# Tuning a nanobody against ribosomal protein bS6

The target is the small ribosomal subunit protein bS6 from Actinomycetota.

Target sequence: MRNYELVVIFDPTLEEEALEKELSKITSLIEKEKCIVSNVDKWGIRRLAYPIKKQESGYYVVIYFEGNKDIISELDRINKINDKILRHLIVKSDES

Starting nanobody, numbered sequentially rather than by an antibody scheme: EVQLVESGGGLVQAGGSLRLSCVASGITSRPIILAWYRQPPGNERDWVATIFRSYPHYADSVKGRFTVSRDNAKNTLYLQMNSLEPEDTATYYCWDLKNEIWGQGTLVTVSS

Co-folded model of the target and the binder:
């Protein structure tokens, strides 16, 4: 198991209830696969770090977790097809 | 309070190279997402490049010519600019996305 960071940028127009539902789907998947969510850091609305679909802002969340290649592949797959997620990026912690 | 200070700007001939630096100080945690923007004379700030930890992203206009990188031990963000053209003339700013902090900027002038 290794430490990872998942940055998820949600549609900034999501209501809080919808946002929490989408976050819960992600964290529940990680835990169901016997991985460990260490922290969920909601940054909130920020200007986009680079252009996405003519959007100027997004709701940023960074999820810290311990996992393996299998959960990484599954997270990448489900987040890529989720139309409420503008962009996601999964990186290993301390990889610089 | 977090502060960002850019340096390395100057006058360079077209086709030349420059490396910009952005030093972060007063930080309580290592910035996760840092970016470079530029403001051409009389224009708005335009996005240039972003680095998420070690993963860079670039505007189409600078792909292949510019490289963003960081040195976490020095809390420094770099922008290596190669094959510079007059349209690259601008004040270059670094940006800490989480804290919403801009640097003061460093001027780059590219002469033909």
């Amino acid at each position: 198991m290794r430490n990872y960071e998942l940055v998820v940028i949600f549609d900034p127009t999501l209501e809080e209830e919808a946002l929490e539902k989408e976050l819960s789907k992600i964290t529940s998947l990680i835990e169901k696969e016997k991985c460990i969510v260490s922290n969920v850091d909601k940054w909130g609305i920020r200007r986009l770090a680079y252009p996405i679909k003519k959007q100027e802002s997004g709701y940023y969340v960074v999820i810290y977790f311990e996992g393996n290649k299998d959960i990484i592949s599954e997270l990448d797959r489900i987040n890529k097809i989720n139309d409420k997620i503008l962009r996601h990026l999964i990186v290993k912690s301390d990889e610089s | 309070e977090v502060q960002l200070v850019e340096s390395g700007g100057g006058l360079v001939q077209a086709g030349g190279s420059l490396r910009l630096s952005c030093v972060a100080s007063g930080i309580t945690s290592r910035p996760i997402i840092l970016a470079w923007y530029r403001q051409p004379p009389g224009n708005e700030r335009d996005w240039v490049a972003t680095i998420f930890r070690s993963y860079p992203h670039y505007a189409d206009s600078v792909k292949g010519r510019f490289t963003v990188s960081r040195d976490n031990a020095k809390n420094t963000l770099y922008l290596q600019m190669n094959s510079l053209e007059p349209e690259d003339t601008a004040t270059y700013y670094c940006w800490d996305l989480k804290n919403e902090i801009w640097g003061q900027g460093t001027l780059v002038t590219v002469s033909s």

Every structure and outcome here comes from computation, not from measurement.

## 1. Tyr55 to Pro, Glu100 to Arg

The first step changes the nanobody's Tyr55 to Pro and Glu100 to Arg, and predicted affinity falls sharply. In the starting design, Tyr55 in CDR2 rests on target Val91, and Glu100 in CDR3 lies against target Arg46. The variant has no reliable pose. Proline may distort the loop, or the two arginines may repel. The starting design remains the baseline.

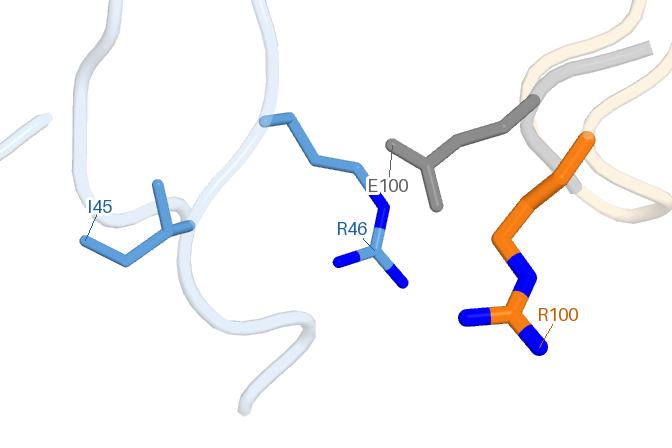
Glu100 to Arg, overlaid on the starting pose near target Ile45 and Arg46, with the old side chain gray, the new one orange and target residues blue. Here and below, any dashes link polar atoms that lie close in one sampled model; the text goes by what most predictions agree on, which may be fewer bonds.

## 2. Ile32 to Leu, His57 to Glu

Changing Ile32 to Leu and His57 to Glu is predicted to improve binding greatly. In CDR1, Leu32 keeps isoleucine's contact with target Trp43 and also reaches Val62. In CDR2, Glu57 lies against target Tyr50 as histidine did, but adds a hydrogen bond to it and a salt bridge with Arg87.

Fuller hydrophobic packing and the new charge pair could both help, apparently outweighing losses such as the hydrogen bond from binder Trp47 to the backbone of target Ala49. Both changes enter the baseline.

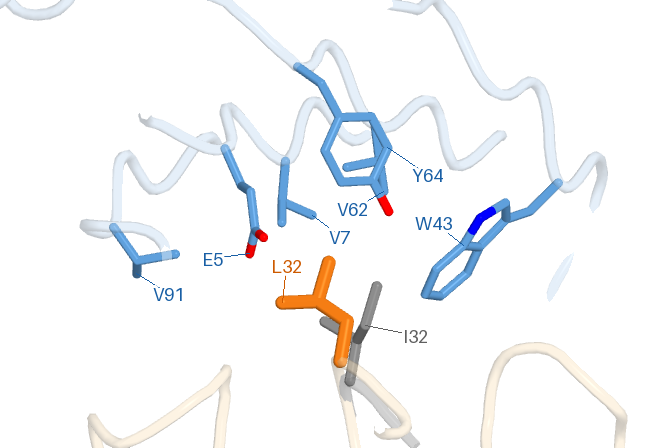
Ile32 to Leu, with target Trp43, Val62 and nearby residues.

## 3. Ile33 to Met, Glu100 to Gln

With Ile33 changed to Met and Glu100 to Gln, predicted affinity is lower. Ile33 in CDR1 touches target Trp43 and Tyr60, while methionine keeps only Trp43. Gln100 still lies against target Arg46. The flexible methionine may fill this aromatic patch less snugly, though its effect is not isolated. Neither change is kept.

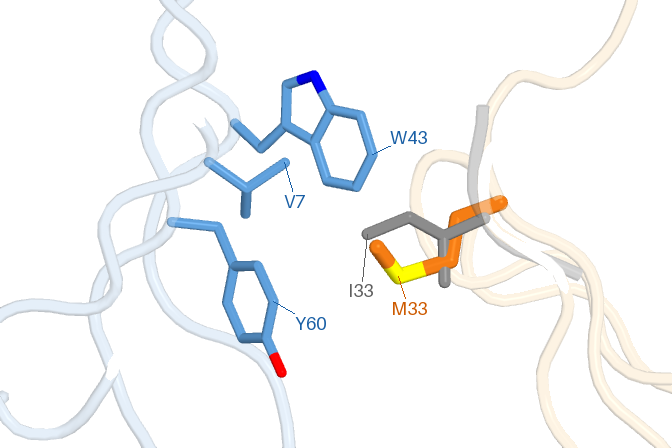
Ile33 to Met, beside target Val7, Trp43 and Tyr60.

## 4. Phe52 to Val, Glu100 to Gln

Phe52 to Val, together with Glu100 to Gln, comes out ahead in the prediction. Phe52 in CDR2 contacts target Arg87 and Leu89, whereas valine sits on Leu89 and Val91. Binder Arg53 gains a salt bridge with target Asp94, and Gln100 stays against Arg46.

The smaller side chain may let CDR2 settle onto the target's strand. Gln100 has now appeared in both a loss and a gain, so its own contribution is unclear. This pair joins the baseline.

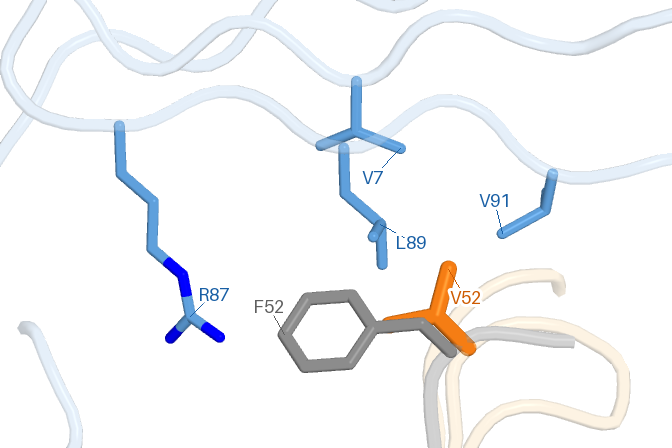
Phe52 to Val, among target Val7, Arg87, Leu89 and Val91.

## 5. Leu32 to Tyr, Leu97 to Trp

Predicted affinity drops steeply when Leu32 becomes Tyr and Leu97 becomes Trp. Tyr32 keeps target Trp43 and Val62, adds Val7 and hydrogen-bonds to Glu5. Leu97 in CDR3 nestles against target Trp43, Arg46 and Tyr60. Tryptophan gives up Trp43, reaches Leu48 and Ala49, and hydrogen-bonds to Tyr60 and the Arg47 backbone.

Despite these additions, binder Arg53 loses its salt bridge to target Asp94. The bulky rings may disturb the fit, a reminder that extra contacts need not help. The baseline stands.

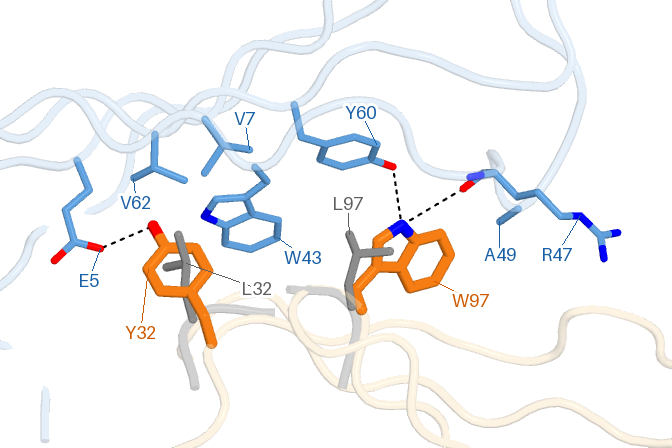
Leu32 to Tyr and Leu97 to Trp, with target residues including Glu5, Trp43 and Tyr60.

## 6. Ile33 to Phe, Leu97 to Glu

Ile33 to Phe with Leu97 to Glu is far inferior by the score. In the current baseline Ile33 touches only target Trp43, and phenylalanine adds Val7 and Tyr60. Glu97 hydrogen-bonds to target Tyr60 but lets go of Trp43 and Arg46, while CDR2 loses some contact too. A carboxylate is probably a poor substitute for leucine among aromatic rings. Both changes are dropped.

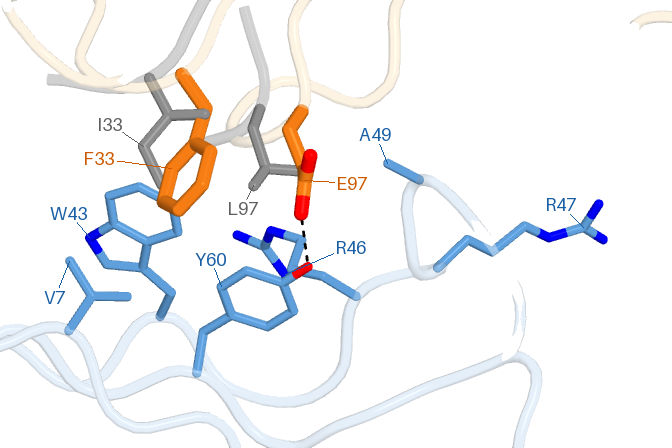
Leu97 to Glu and Ile33 to Phe, near target Val7, Trp43, Arg46 and Tyr60.

## 7. Arg30 to Lys, Leu97 to Arg

Changing Arg30 to Lys and Leu97 to Arg is predicted to impair binding severely, and no dependable pose emerges. Arg30 in CDR1 only grazes target Asp94 and Glu95. Position 97 is the likelier cause, since it trades a well-packed leucine for a positive charge beside target Arg46. The baseline is unchanged.

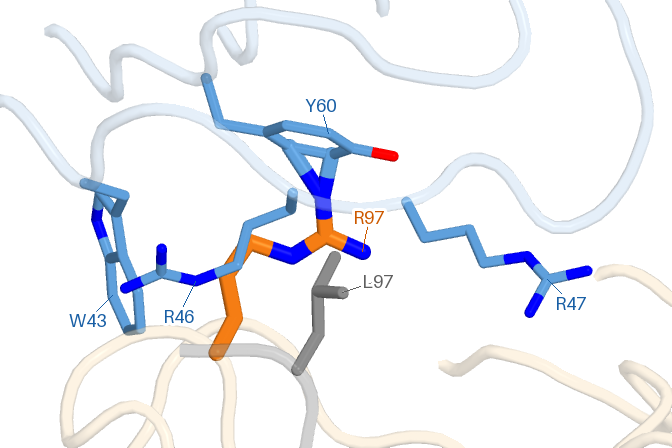
Leu97 to Arg, with target Trp43, Arg46, Arg47 and Tyr60.

## 8. Leu97 to Tyr, Gln100 to Ile

Leu97 to Tyr plus Gln100 to Ile comes out behind in the prediction. Tyr97 preserves the contacts with target Trp43 and Tyr60 and the backbone hydrogen bond to Arg46, but no longer packs against that arginine. Ile100 touches it as glutamine did, and binder Ile33 gains target Val7 and Tyr60. A flat ring may fit less well than leucine, but the contacts offer no clear explanation. Neither change carries forward.

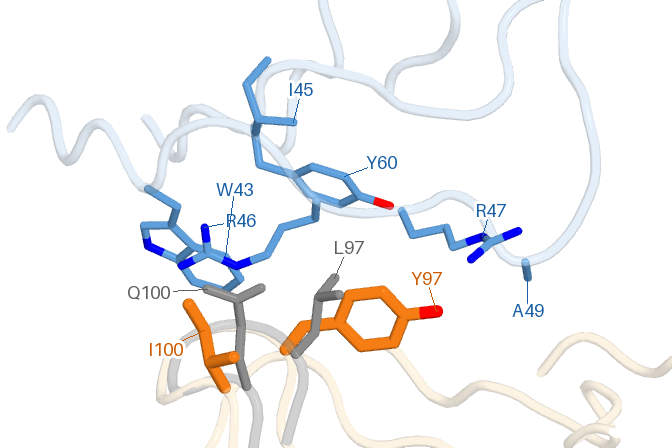
Leu97 to Tyr and Gln100 to Ile, around target Trp43, Ile45, Arg46 and Tyr60.

## 9. Val52 to Ile, Tyr55 to Phe

With Val52 changed to Ile and Tyr55 to Phe, predicted affinity is essentially level. Ile52 keeps target Leu89 but loses Val91, and Phe55 moves from Val91 to Leu89. This hydrophobic patch seems to accept similar side chains, and the tyrosine hydroxyl looks dispensable. With no gain, the baseline stays.

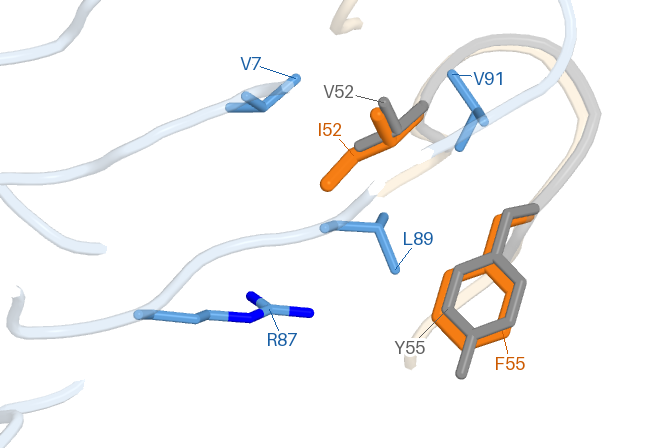
Val52 to Ile and Tyr55 to Phe, beside target Leu89 and Val91.

## 10. Glu57 to Pro, Leu97 to Ala

Glu57 to Pro and Leu97 to Ala leave predicted affinity much lower. Proline makes no lasting contact, giving up glutamate's hydrogen bond to target Tyr50 and salt bridge with Arg87. Alanine merely brushes target Trp43 and Arg46, presumably too short to fill leucine's place. New contacts from binder Ile33 and Trp95 evidently do not compensate, and the variant is set aside.

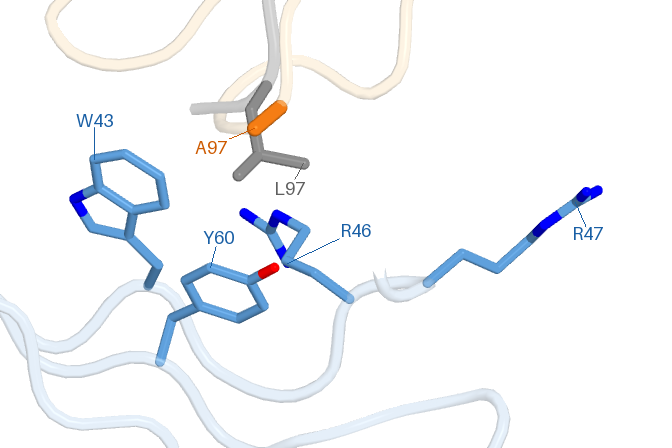
Leu97 to Ala, facing target Trp43, Arg46 and Tyr60.

## 11. Leu32 to Glu, Glu57 to Gly

When Leu32 becomes Glu and Glu57 becomes Gly, the design falls far behind in the prediction. Glu32 loses hold of target Trp43 and Val62, a greasy site that probably disfavors charge. Gly57 hardly reaches target Tyr50 and cannot pair with Arg87. The nanobody shifts, bringing its Ser29, Arg30 and Pro31 onto the target while Arg53 parts from target Asp94. The baseline holds.

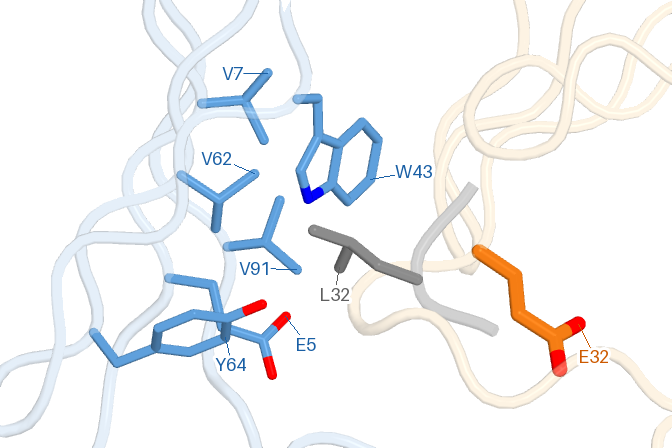
Leu32 to Glu, with target Glu5, Trp43 and Val62.

## 12. Tyr55 to Ser, Lys98 to Ser

Changing both Tyr55 and Lys98 to Ser makes predicted affinity fall heavily, with no trustworthy pose. Lys98 in CDR3 forms a salt bridge with target Asp41, lies against Trp43 and makes a backbone hydrogen bond to Arg46. Serine has neither its charge nor its reach, and at position 55 it offers little to cover target Val91. Either loss could matter, and both changes are discarded.

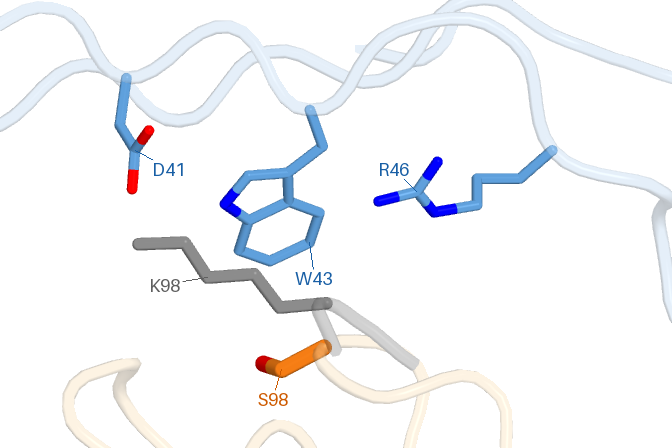
Lys98 to Ser, near target Asp41, Trp43 and Arg46.

## 13. Arg53 to Ser, Leu97 to Tyr

Arg53 to Ser combined with Leu97 to Tyr is greatly inferior by the score. Ser53 still touches target Val91 but forfeits arginine's salt bridges to Glu5 and Asp94. Tyr97 keeps target Tyr60 and the backbone bond to Arg46, this time without Trp43. The drop exceeds that of step 8, which also had Tyr97, suggesting that the salt bridges matter. The baseline is retained.

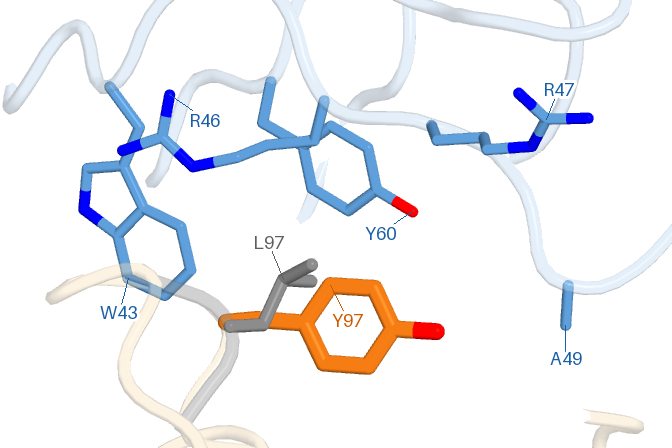
Leu97 to Tyr, among target Trp43, Arg46, Ala49 and Tyr60.

## 14. Tyr55 to Arg, Lys98 to Trp

Tyr55 to Arg with Lys98 to Trp is predicted to impair binding greatly. The pose is too uncertain to read new contacts from. Plausibly, arginine suits hydrophobic target Val91 poorly, and tryptophan cannot replace lysine's salt bridge with target Asp41. Neither change is adopted.

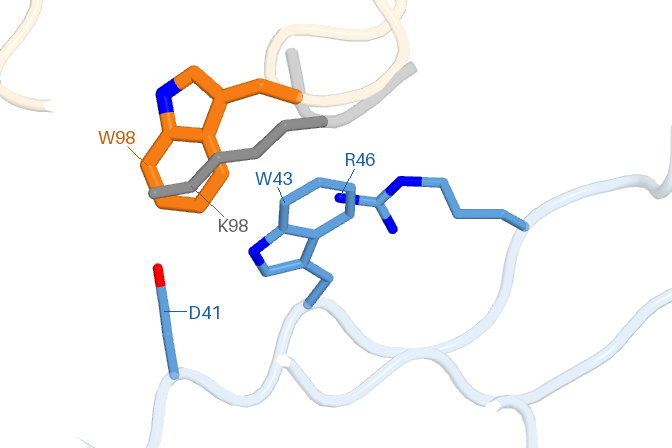
Lys98 to Trp, overlaid on the baseline pose near target Asp41, Trp43 and Arg46.

## 15. Ile33 to Leu, Lys98 to Arg

Changing Ile33 to Leu and Lys98 to Arg gives a far lower predicted affinity and no credible pose. Both changes are chemically conservative, yet both original residues touch target Trp43. Shape may matter here as much as charge or hydrophobicity, though the pair cannot show which change is responsible. The baseline stays as it is.

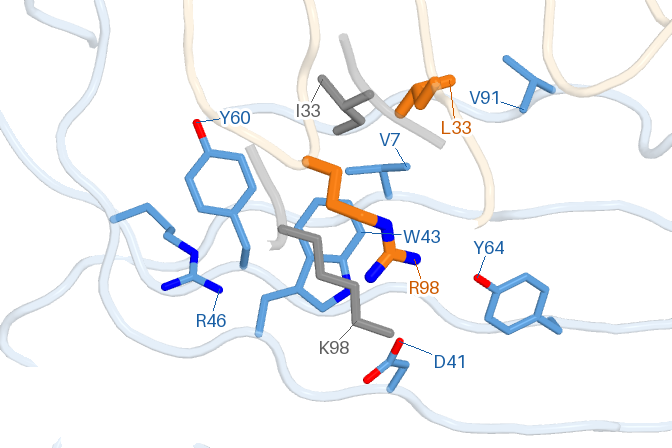
Lys98 to Arg and Ile33 to Leu, around target Asp41, Trp43 and Tyr60.

## 16. Arg30 to Lys, Val52 to Asn

With Arg30 changed to Lys and Val52 to Asn, predicted affinity falls a long way, and the pose is again unresolved. A polar amide probably sits poorly where valine meets target Leu89 and Val91. Lys30 also appeared in step 7, so it cannot be cleared, despite how lightly Arg30 touches the target. Both changes are left out.

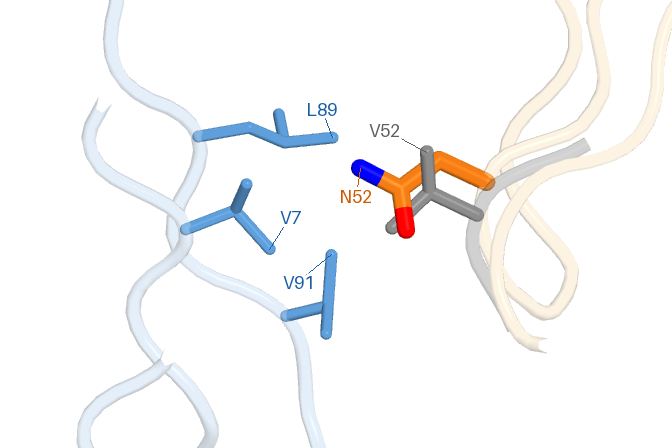
Val52 to Asn, with target Val7, Leu89 and Val91.

## What bS6 wants from a binder

The best design is the baseline from step 4, carrying Leu32, Val52, Glu57 and Gln100. Its modelled interface is confident, and its predicted affinity is far higher than the starting design's.

Final sequence: EVQLVESGGGLVQAGGSLRLSCVASGITSRPLILAWYRQPPGNERDWVATIVRSYPEYADSVKGRFTVSRDNAKNTLYLQMNSLEPEDTATYYCWDLKNQIWGQGTLVTVSS

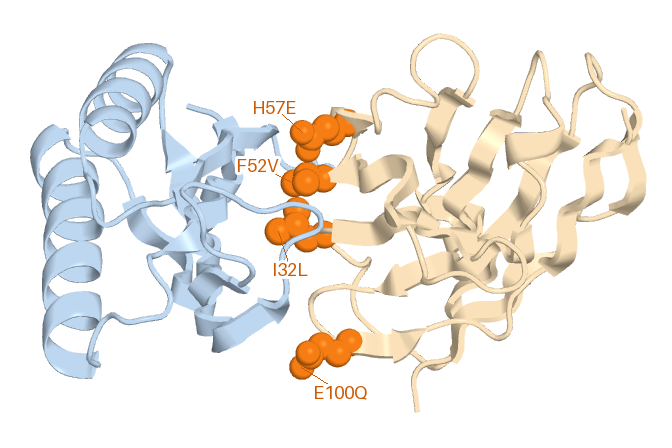
The final complex, with the target pale blue, the nanobody pale orange and the changed side chains as orange spheres.

The predictions favor medium-sized aliphatic side chains around target Trp43: binder Leu32, Ile33 and Leu97. Over target Leu89 and Val91, they favor Val or Ile at binder position 52 and an aromatic ring at 55.

Around these patches they favor matched charges, with binder Arg53 meeting target Glu5 and Asp94, binder Glu57 meeting target Arg87 and Tyr50, and binder Lys98 meeting target Asp41. Binder Gln100 rests on target Arg46, though the preference there is less clear.

The predictions argue against large rings or charges at binder positions 32 and 97, polar side chains at 52 and 55, stripping away the salt bridges, and even mild substitutions at 33 or 98. Because every change came with a partner, these single-position preferences remain inferences.